Target, the 2',3'-cyclic-nucleotide 3'-phosphodiesterase of Phaeosphaeria nodorum: MPGSSLWLLPPKSHRLNSILPTLIDQTSSHFGSAHRFLPHVTITSEISPSTHSPNPQAWLDSLEISSGDKIEVMFEKLASEDVFFRKLYIKCHKTEGLKKLAVLCRREVEGFGEEREAAKWATESYNPHLSLLYHDCPSIDASGLAEIEKLAQSTGVNLNGQSDLGGWSGGRLVLVPTDKSIDQWSPIAEREL

Starting design, a 66-residue minibinder with three helices: LTRAERERDARRLAAIEYLLDREEYDDASFYLAQLEAQPGSPEFMRELAALRARYDRQVAERIRRN

Co-folded model of the target and the binder:
């Protein structure tokens, strides 16, 4: 079922907020994609619009996210698949805090209301990543990956997860109506974590 | 259709099929919606509609199982 998504973005003051859009633009231009989008790690999707209607912000604020769990995005490596939304992406470690956030948010999806079902999905099906390229071309070969590794290095992004530019802590949880065309994807609610 | 266009269409359909085989319904739904919003050949749009129907059946079954 098409629906809204919950995305995790870097904290407002984090340098990745300016760096990652540049990397997405350079990567997409390099491979000939017109698609541009906010840099994000999807926490979950398929949230029915009726779940957050009529007040998406109040709904997002109502989620009982534990303040005691550290939420960490940690980059692991570049990867490419024969999948449009994962044509070229930064794979992220499934850190404990990120997994717990995914479980909590997945319970808002029809069919996953029980914690057991959401936890099973988070363990077996959830693969956190930050996409750099949306394209229907064949998967990117080693030479193409190496070129993007050089671009990432030139922007300062640390694809192996080291240092401040290898990911982020906490961030902004945003609700996006991803049932619209990509150029219309924008947050309709936001919550700092 | 040119050879390149036929190859592109085939990759698109195969990608959706792969996602549905793996039960990756989030990505499948997004990609179906993107392609449905664009013009396409009658043959491609028929194949896409069949994959939409498959998606709908598989998601309904998942909901019943859960």
């Amino acid at each position: 079922m098409p629906g809204s998504s919950l995305w995790l973005l870097p904290p407002k003051s984090h340098r990745l907020n300016s760096i990652l859009p540049t990397l997405i633009d350079q990567t997409s231009s390099h491979f000939g994609s017109a698609h541009r989008f906010l840099p994000h790690v999807t926490i979950t999707s398929e949230i029915s619009p009726s779940t957050h209607s009529p007040n998406p912000q109040a709904w997002l604020d109502s989620l009982e996210i534990s303040s005691g769990d550290k939420i960490e995005v940690m980059f692991e490596k570049l990867a490419s698949e024969d999948v449009f939304f994962r044509k070229l992406y930064i794979k992220c470690h499934k850190t404990e805090g990120l997994k717990k956030l995914a479980v909590l948010c997945r319970r808002e999806v029809e069919g996953f209301g029980e914690e057991r079902e959401a936890a099973k999905w988070a363990t077996e099906s959830y693969n956190p990543h930050l996409s750099l390229l949306y394209h229907d071309c064949p998967s990117i070969d080693a030479s193409g990956l190496a070129e993007i590794e050089k671009l990432a290095q030139s922007t300062g992004v640390n694809l192996n997860g080291q240092s401040d530019l290898g990911g982020w802590s906490g961030g902004r949880l945003v609700l996006v109506p991803t049932d619209k065309s990509i150029d219309q994807w924008s947050p309709i609610a936001e919550r700092e974590l | 259709l040119t050879r390149a266009e036929r190859e592109r269409d085939a990759r698109r359909l195969a990608a959706i099929e792969y996602l549905l085989d793996r039960e990756e319904y989030d990505d499948a739904s997004f990609y179906l919606a993107q392609l449905e919003a664009q013009p396409g050949s009658p043959e491609f749009m028929r194949e896409l509609a069949a994959l939409r129907a498959r998606y709908d059946r598989q998601v309904a079954e998942r909901i019943r199982r859960n």

The site has a hydrophobic loop, target V83, F84 and F85, which meets binder Y18, L19, F30 and Y31. Charged residues supply much of the rest. Target R86 pairs with binder E24 and D27, target D136 with binder R12, and target E46 with binder R62, while binder D26 sits among target S45, E46 and R106. All structures and outcomes here are predicted by a model, not measured in an experiment.

The first mutant, R12K/N66R, ranks lower than the start. In binder helix 1, K12 still touches target D136 but loses the salt bridge. At the binder's C-terminus, R66 keeps the hydrogen bond to the backbone of target G111 and adds a salt bridge to target E117. Binder R62 also loses its pairing with target E46, so the losses may outweigh the gain.

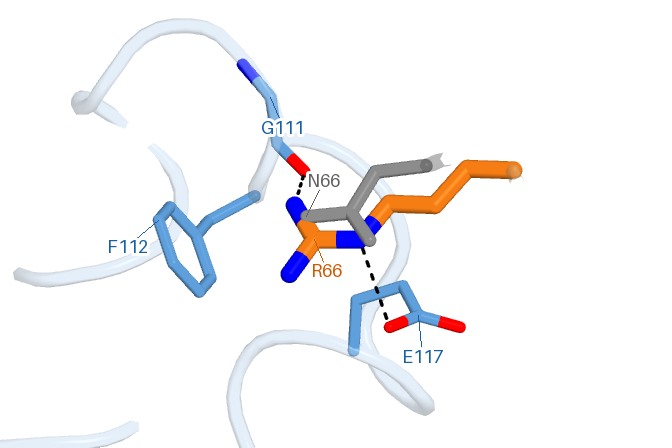
Binder N66R beside target G111, F112 and E117, with the old side chain gray, the new one orange and target residues blue. Each close-up shows one of several predicted models, with close polar atoms joined by dashes; the text goes by what most predictions agree on, which may be fewer bonds.

With A37S/I63V, predicted affinity is slightly lower than for the start. Binder position 37 has no lasting target contact either way, and V63 rests against target E110 as isoleucine does. The contacts don't explain the small drop.

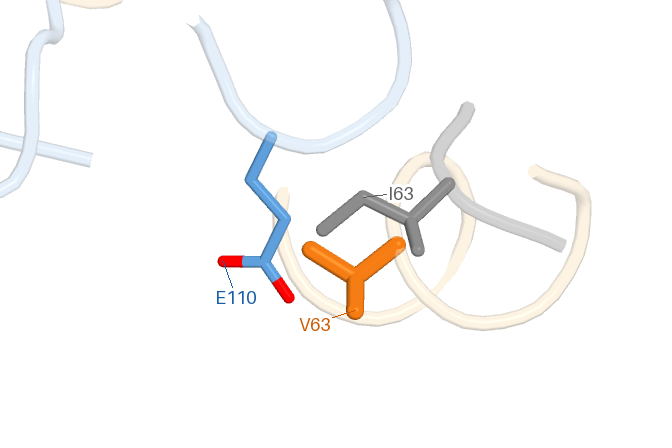
Binder I63V next to target E110.

D26E/D56E ranks about level with the start. In binder helix 2, E26 gives up the hydrogen bond to target S45 but faces the same compromise as aspartate: attraction to target R106, with the negative charge of target E46 close by. Binder position 56 stays off the interface.

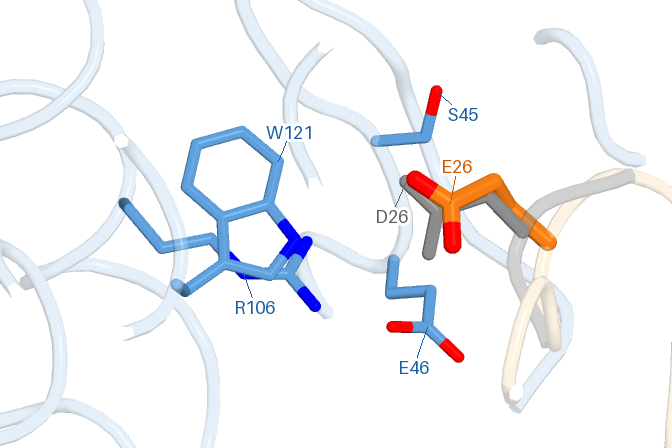
Binder D26E among target S45, E46, R106 and W121.

R11I is expected to be a weaker binder than the start. Binder R11 donates a hydrogen bond to the backbone of target D136 and lies against target P138. Isoleucine is shorter, has no side-chain donor and only grazes D136, which probably accounts for the loss.

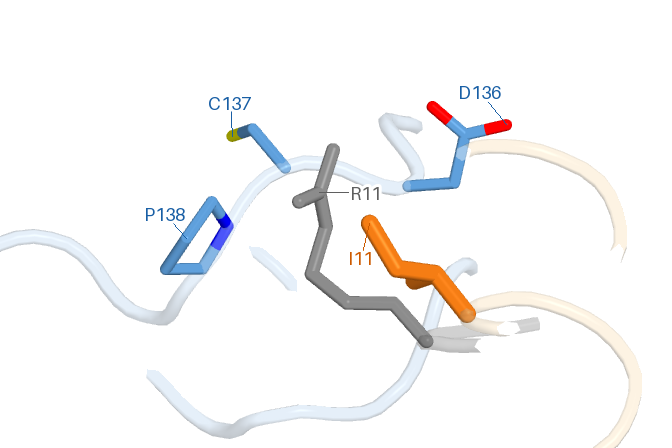
Binder R11I near target D136, C137 and P138.

R11W/D26Y ranks far lower than the start. Two hydrogen-bonding binder residues become bulky aromatics, and the binder can no longer be placed reliably on the target. Crowding is plausible, but there are no trustworthy contacts to show it or to single out either change.

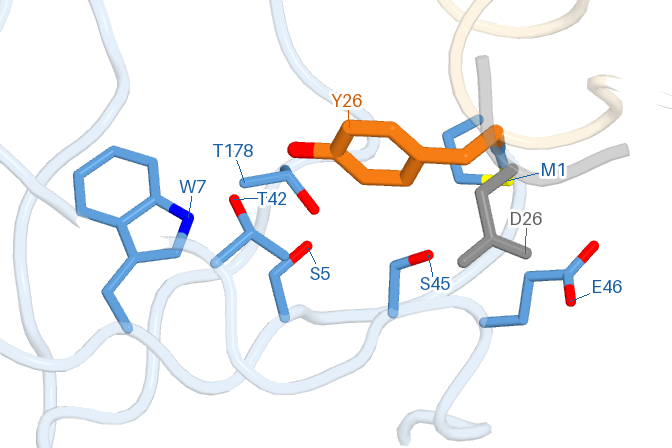
Binder D26Y with target residues including W7, S45, E46 and T178.

Predicted affinity for R12S/S29Y is lower than for the start. Binder S12 hardly reaches target D136, and their salt bridge is gone, while binder Y29 gains contact with target P2 and D179. As in the R12K mutant, the lost ion pair is a likely cause, though each carries a second change.

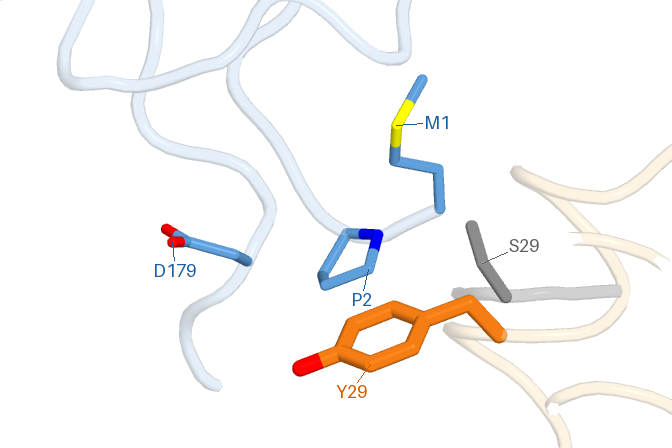
Binder S29Y beside target M1, P2 and D179.

Q34N leaves predicted affinity about where it is for the start. In binder helix 2, the shorter amide settles against target F85 and I182, which glutamine only brushes. Binder R11 and R12 meanwhile lose some packing with target P138 and D136, so the effects may cancel.

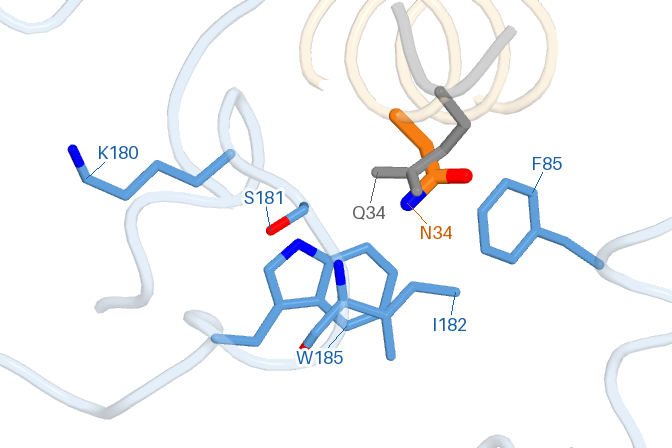
Binder Q34N near target F85, S181, I182 and W185.

D26N ranks higher than the start and becomes the running best. Binder N26 gives up the salt bridge to target R106 and the hydrogen bond to target S45, keeps its backbone bond to target E46, and adds one to the backbone of target G3. Asparagine is about the size of aspartate but neutral, so the likely benefit is relief from repulsion by E46. A salt bridge can be a poor bargain when it holds two acids close together.

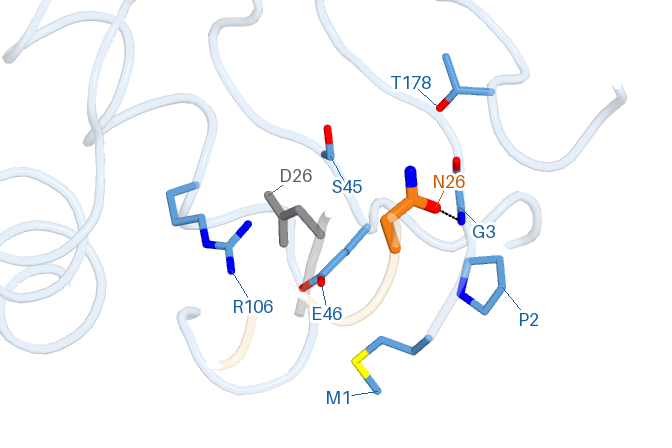
Binder D26N among target G3, S45, E46 and R106.

Added to D26N, E24D/Y55L is expected to be a far weaker binder. In the binder loop after helix 1, D24 still pairs with target R86. In helix 3, L55 loses tyrosine's hydrogen bond to the backbone of target M1 and makes no lasting contact of its own. Both side chains have less reach, which may matter, but neither change is tested alone.

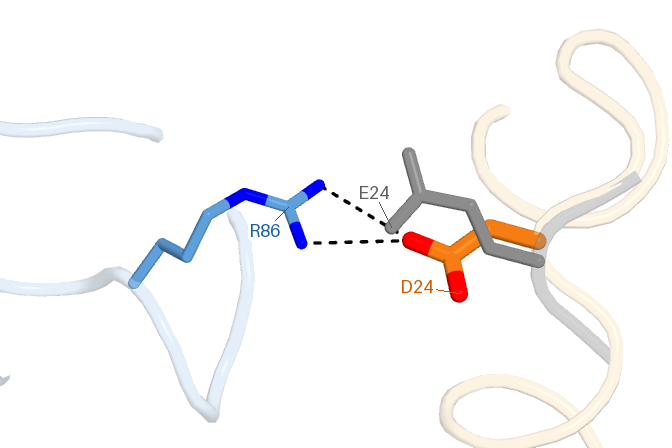
Binder E24D beside target R86.

N26T/V59L ranks about the same as the running best. The binder shifts on the target, and T26 hydrogen-bonds to and rests against target E46, dropping the bond to target G3. In binder helix 3, L59 loses valine's contact with target M1. The result fits the idea that another small, neutral, polar residue can serve at position 26.

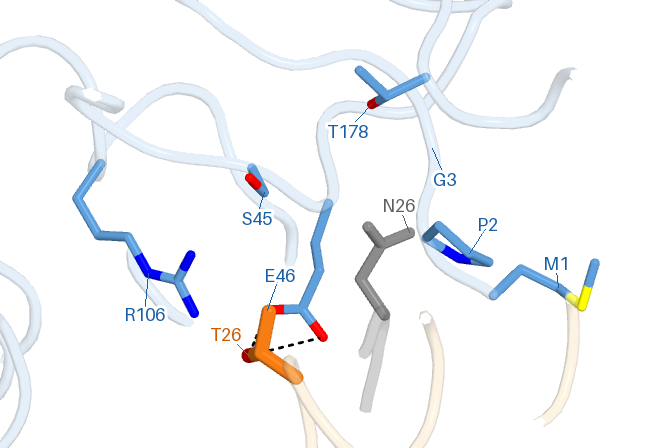
Binder N26T among target G3, S45, E46 and R106.

With Q34H, predicted affinity is essentially unchanged. The histidine ring lies against target F84, which glutamine only skims in the running best. However, the binder moves and its N26 loses the bond to target G3, possibly offsetting the new contact.

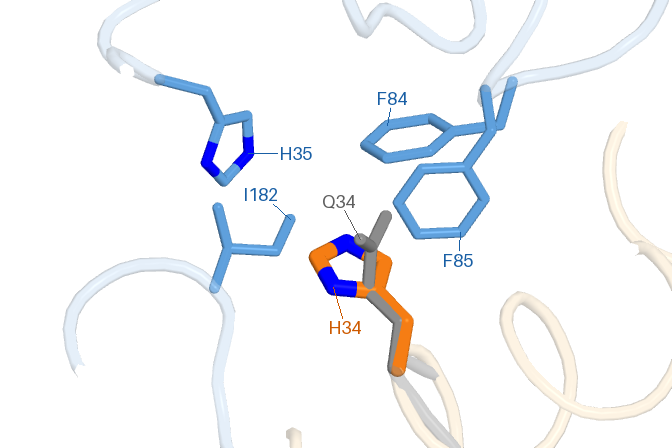
Binder Q34H near target H35, F84, F85 and I182, with the old binder laid onto the new pose.

D27E/F30M is expected to be a stronger binder, and both changes join D26N in the running best. In binder helix 2, E27 keeps the salt bridge to target R86 but no longer touches target F85. M30 stays on F85 and trades target F84 and I182 for T178 and W185. The binder shifts too, bringing its N26 into a hydrogen bond with target S45 and its Y31 onto F85. Flexible methionine may fit this surface better than a rigid ring, and the longer acid may allow the movement, but their contributions can't be separated.

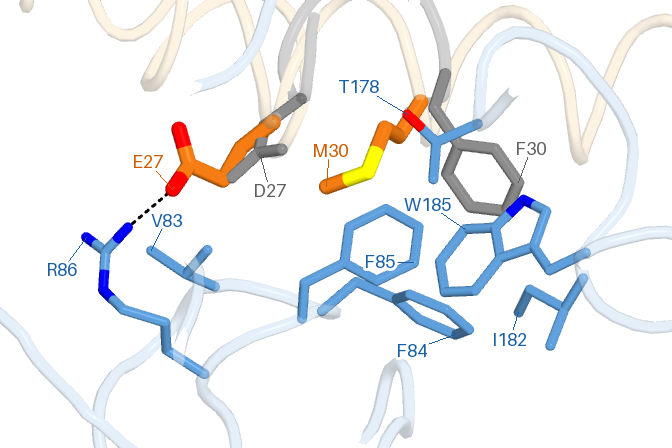
Binder F30M and D27E with target F84, F85, R86, T178, I182 and W185.

For E27F/Y55F, predicted affinity is far lower than for the running best. Binder F27 lies against target F85 and R86 but cannot form a salt bridge, and binder E24 loses its own bridge to R86. Stripping that arginine of both acidic partners is a plausible cause. Binder F55 contacts target M1 and P2, where tyrosine makes only glancing target contact, yet it may share the blame, since the Y55L mutant also falls sharply.

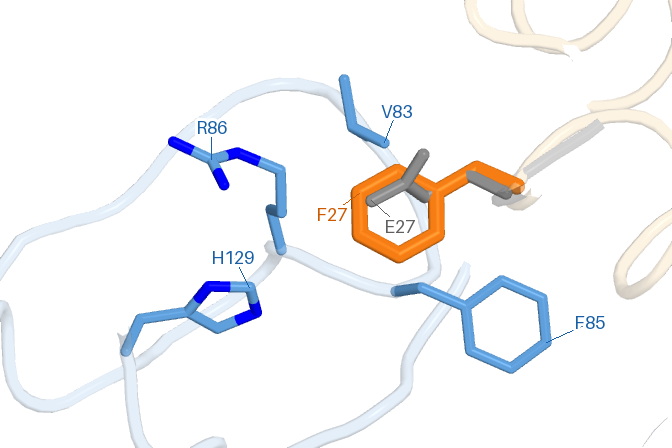
Binder E27F beside target V83, F85, R86 and H129.

A15L/Q38E ranks slightly higher, and both changes are carried into the running best. In binder helix 1, A15 makes no lasting target contact, whereas leucine reaches target V83 and F84. Binder Y31 also gains a hydrogen bond to target D136. Loop position 38 stays off the interface, so fuller coverage of the target's hydrophobic loop is the likelier explanation, though A15L is not tested alone.

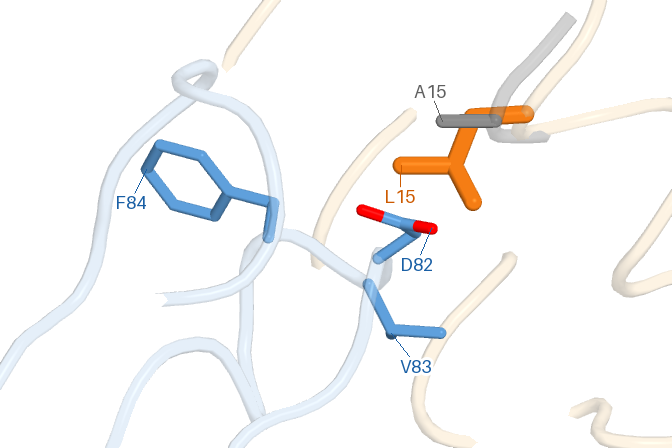
Binder A15L next to target D82, V83 and F84.

N26H/M30Q is expected to bind about as well as the running best. Binder H26 keeps the hydrogen bond to target S45, and Q30 touches target F85, T178 and W185 just as methionine does. Glutamine is similarly long and flexible, so shape may count for more than hydrophobicity at position 30.

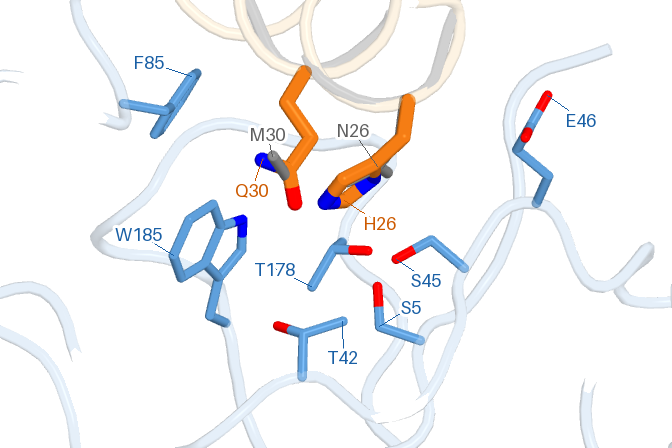
Binder M30Q and N26H with target S45, E46, F85, T178 and W185.

L19I/D56L ranks level with the running best and is not kept. In binder helix 1, I19 nearly loses leucine's contact with target V83, while in helix 3, L56 meets target M1 more fully than aspartate does. Binder Y55 loses its hydrogen bond to M1 with no net cost, so that bond alone is unlikely to explain the earlier large drops.

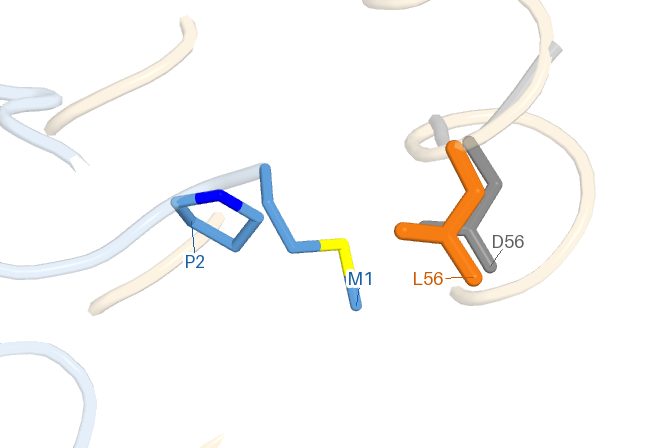
Binder D56L beside target M1 and P2.

The overall best is A15L/D26N/D27E/F30M/Q38E, which ranks far higher than the start and has a confidently predicted interface. Its sequence: LTRAERERDARRLALIEYLLDREEYNEASMYLAQLEAEPGSPEFMRELAALRARYDRQVAERIRRN

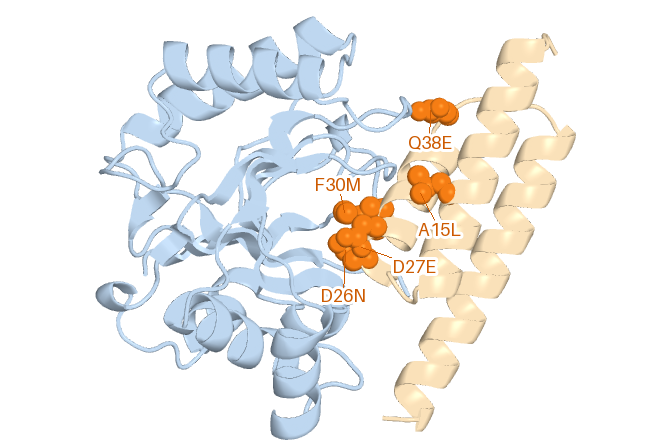
The whole final complex, with the target pale blue, the binder pale orange and the side chains that differ from the start as orange spheres.

The predictions favor a binder that covers target V83, F84 and F85 with nonpolar and aromatic side chains, here L15, L19 and Y31. A long, flexible residue at binder position 30, methionine or apparently glutamine, extends that contact to target T178 and W185. Around this patch they favor complementary charges: acids at binder 24 and 27 for target R86, and arginines at 11 and 12 near target D136, although R11 is tested only in the starting design. At the far end, binder R62 pairs with target E46, while I63 and N66 meet target E110 and G111.

The clearest single lesson is binder position 26, where the predictions prefer neutral asparagine to an acid beside target E46, and appear to tolerate threonine and histidine. They disfavor losing the salt bridges to target R86 or D136, and placing bulky aromatics at binder 11 and 26 together. Keeping binder Y55 is also prudent, since both mutants that replace it rank far lower, though neither isolates its role.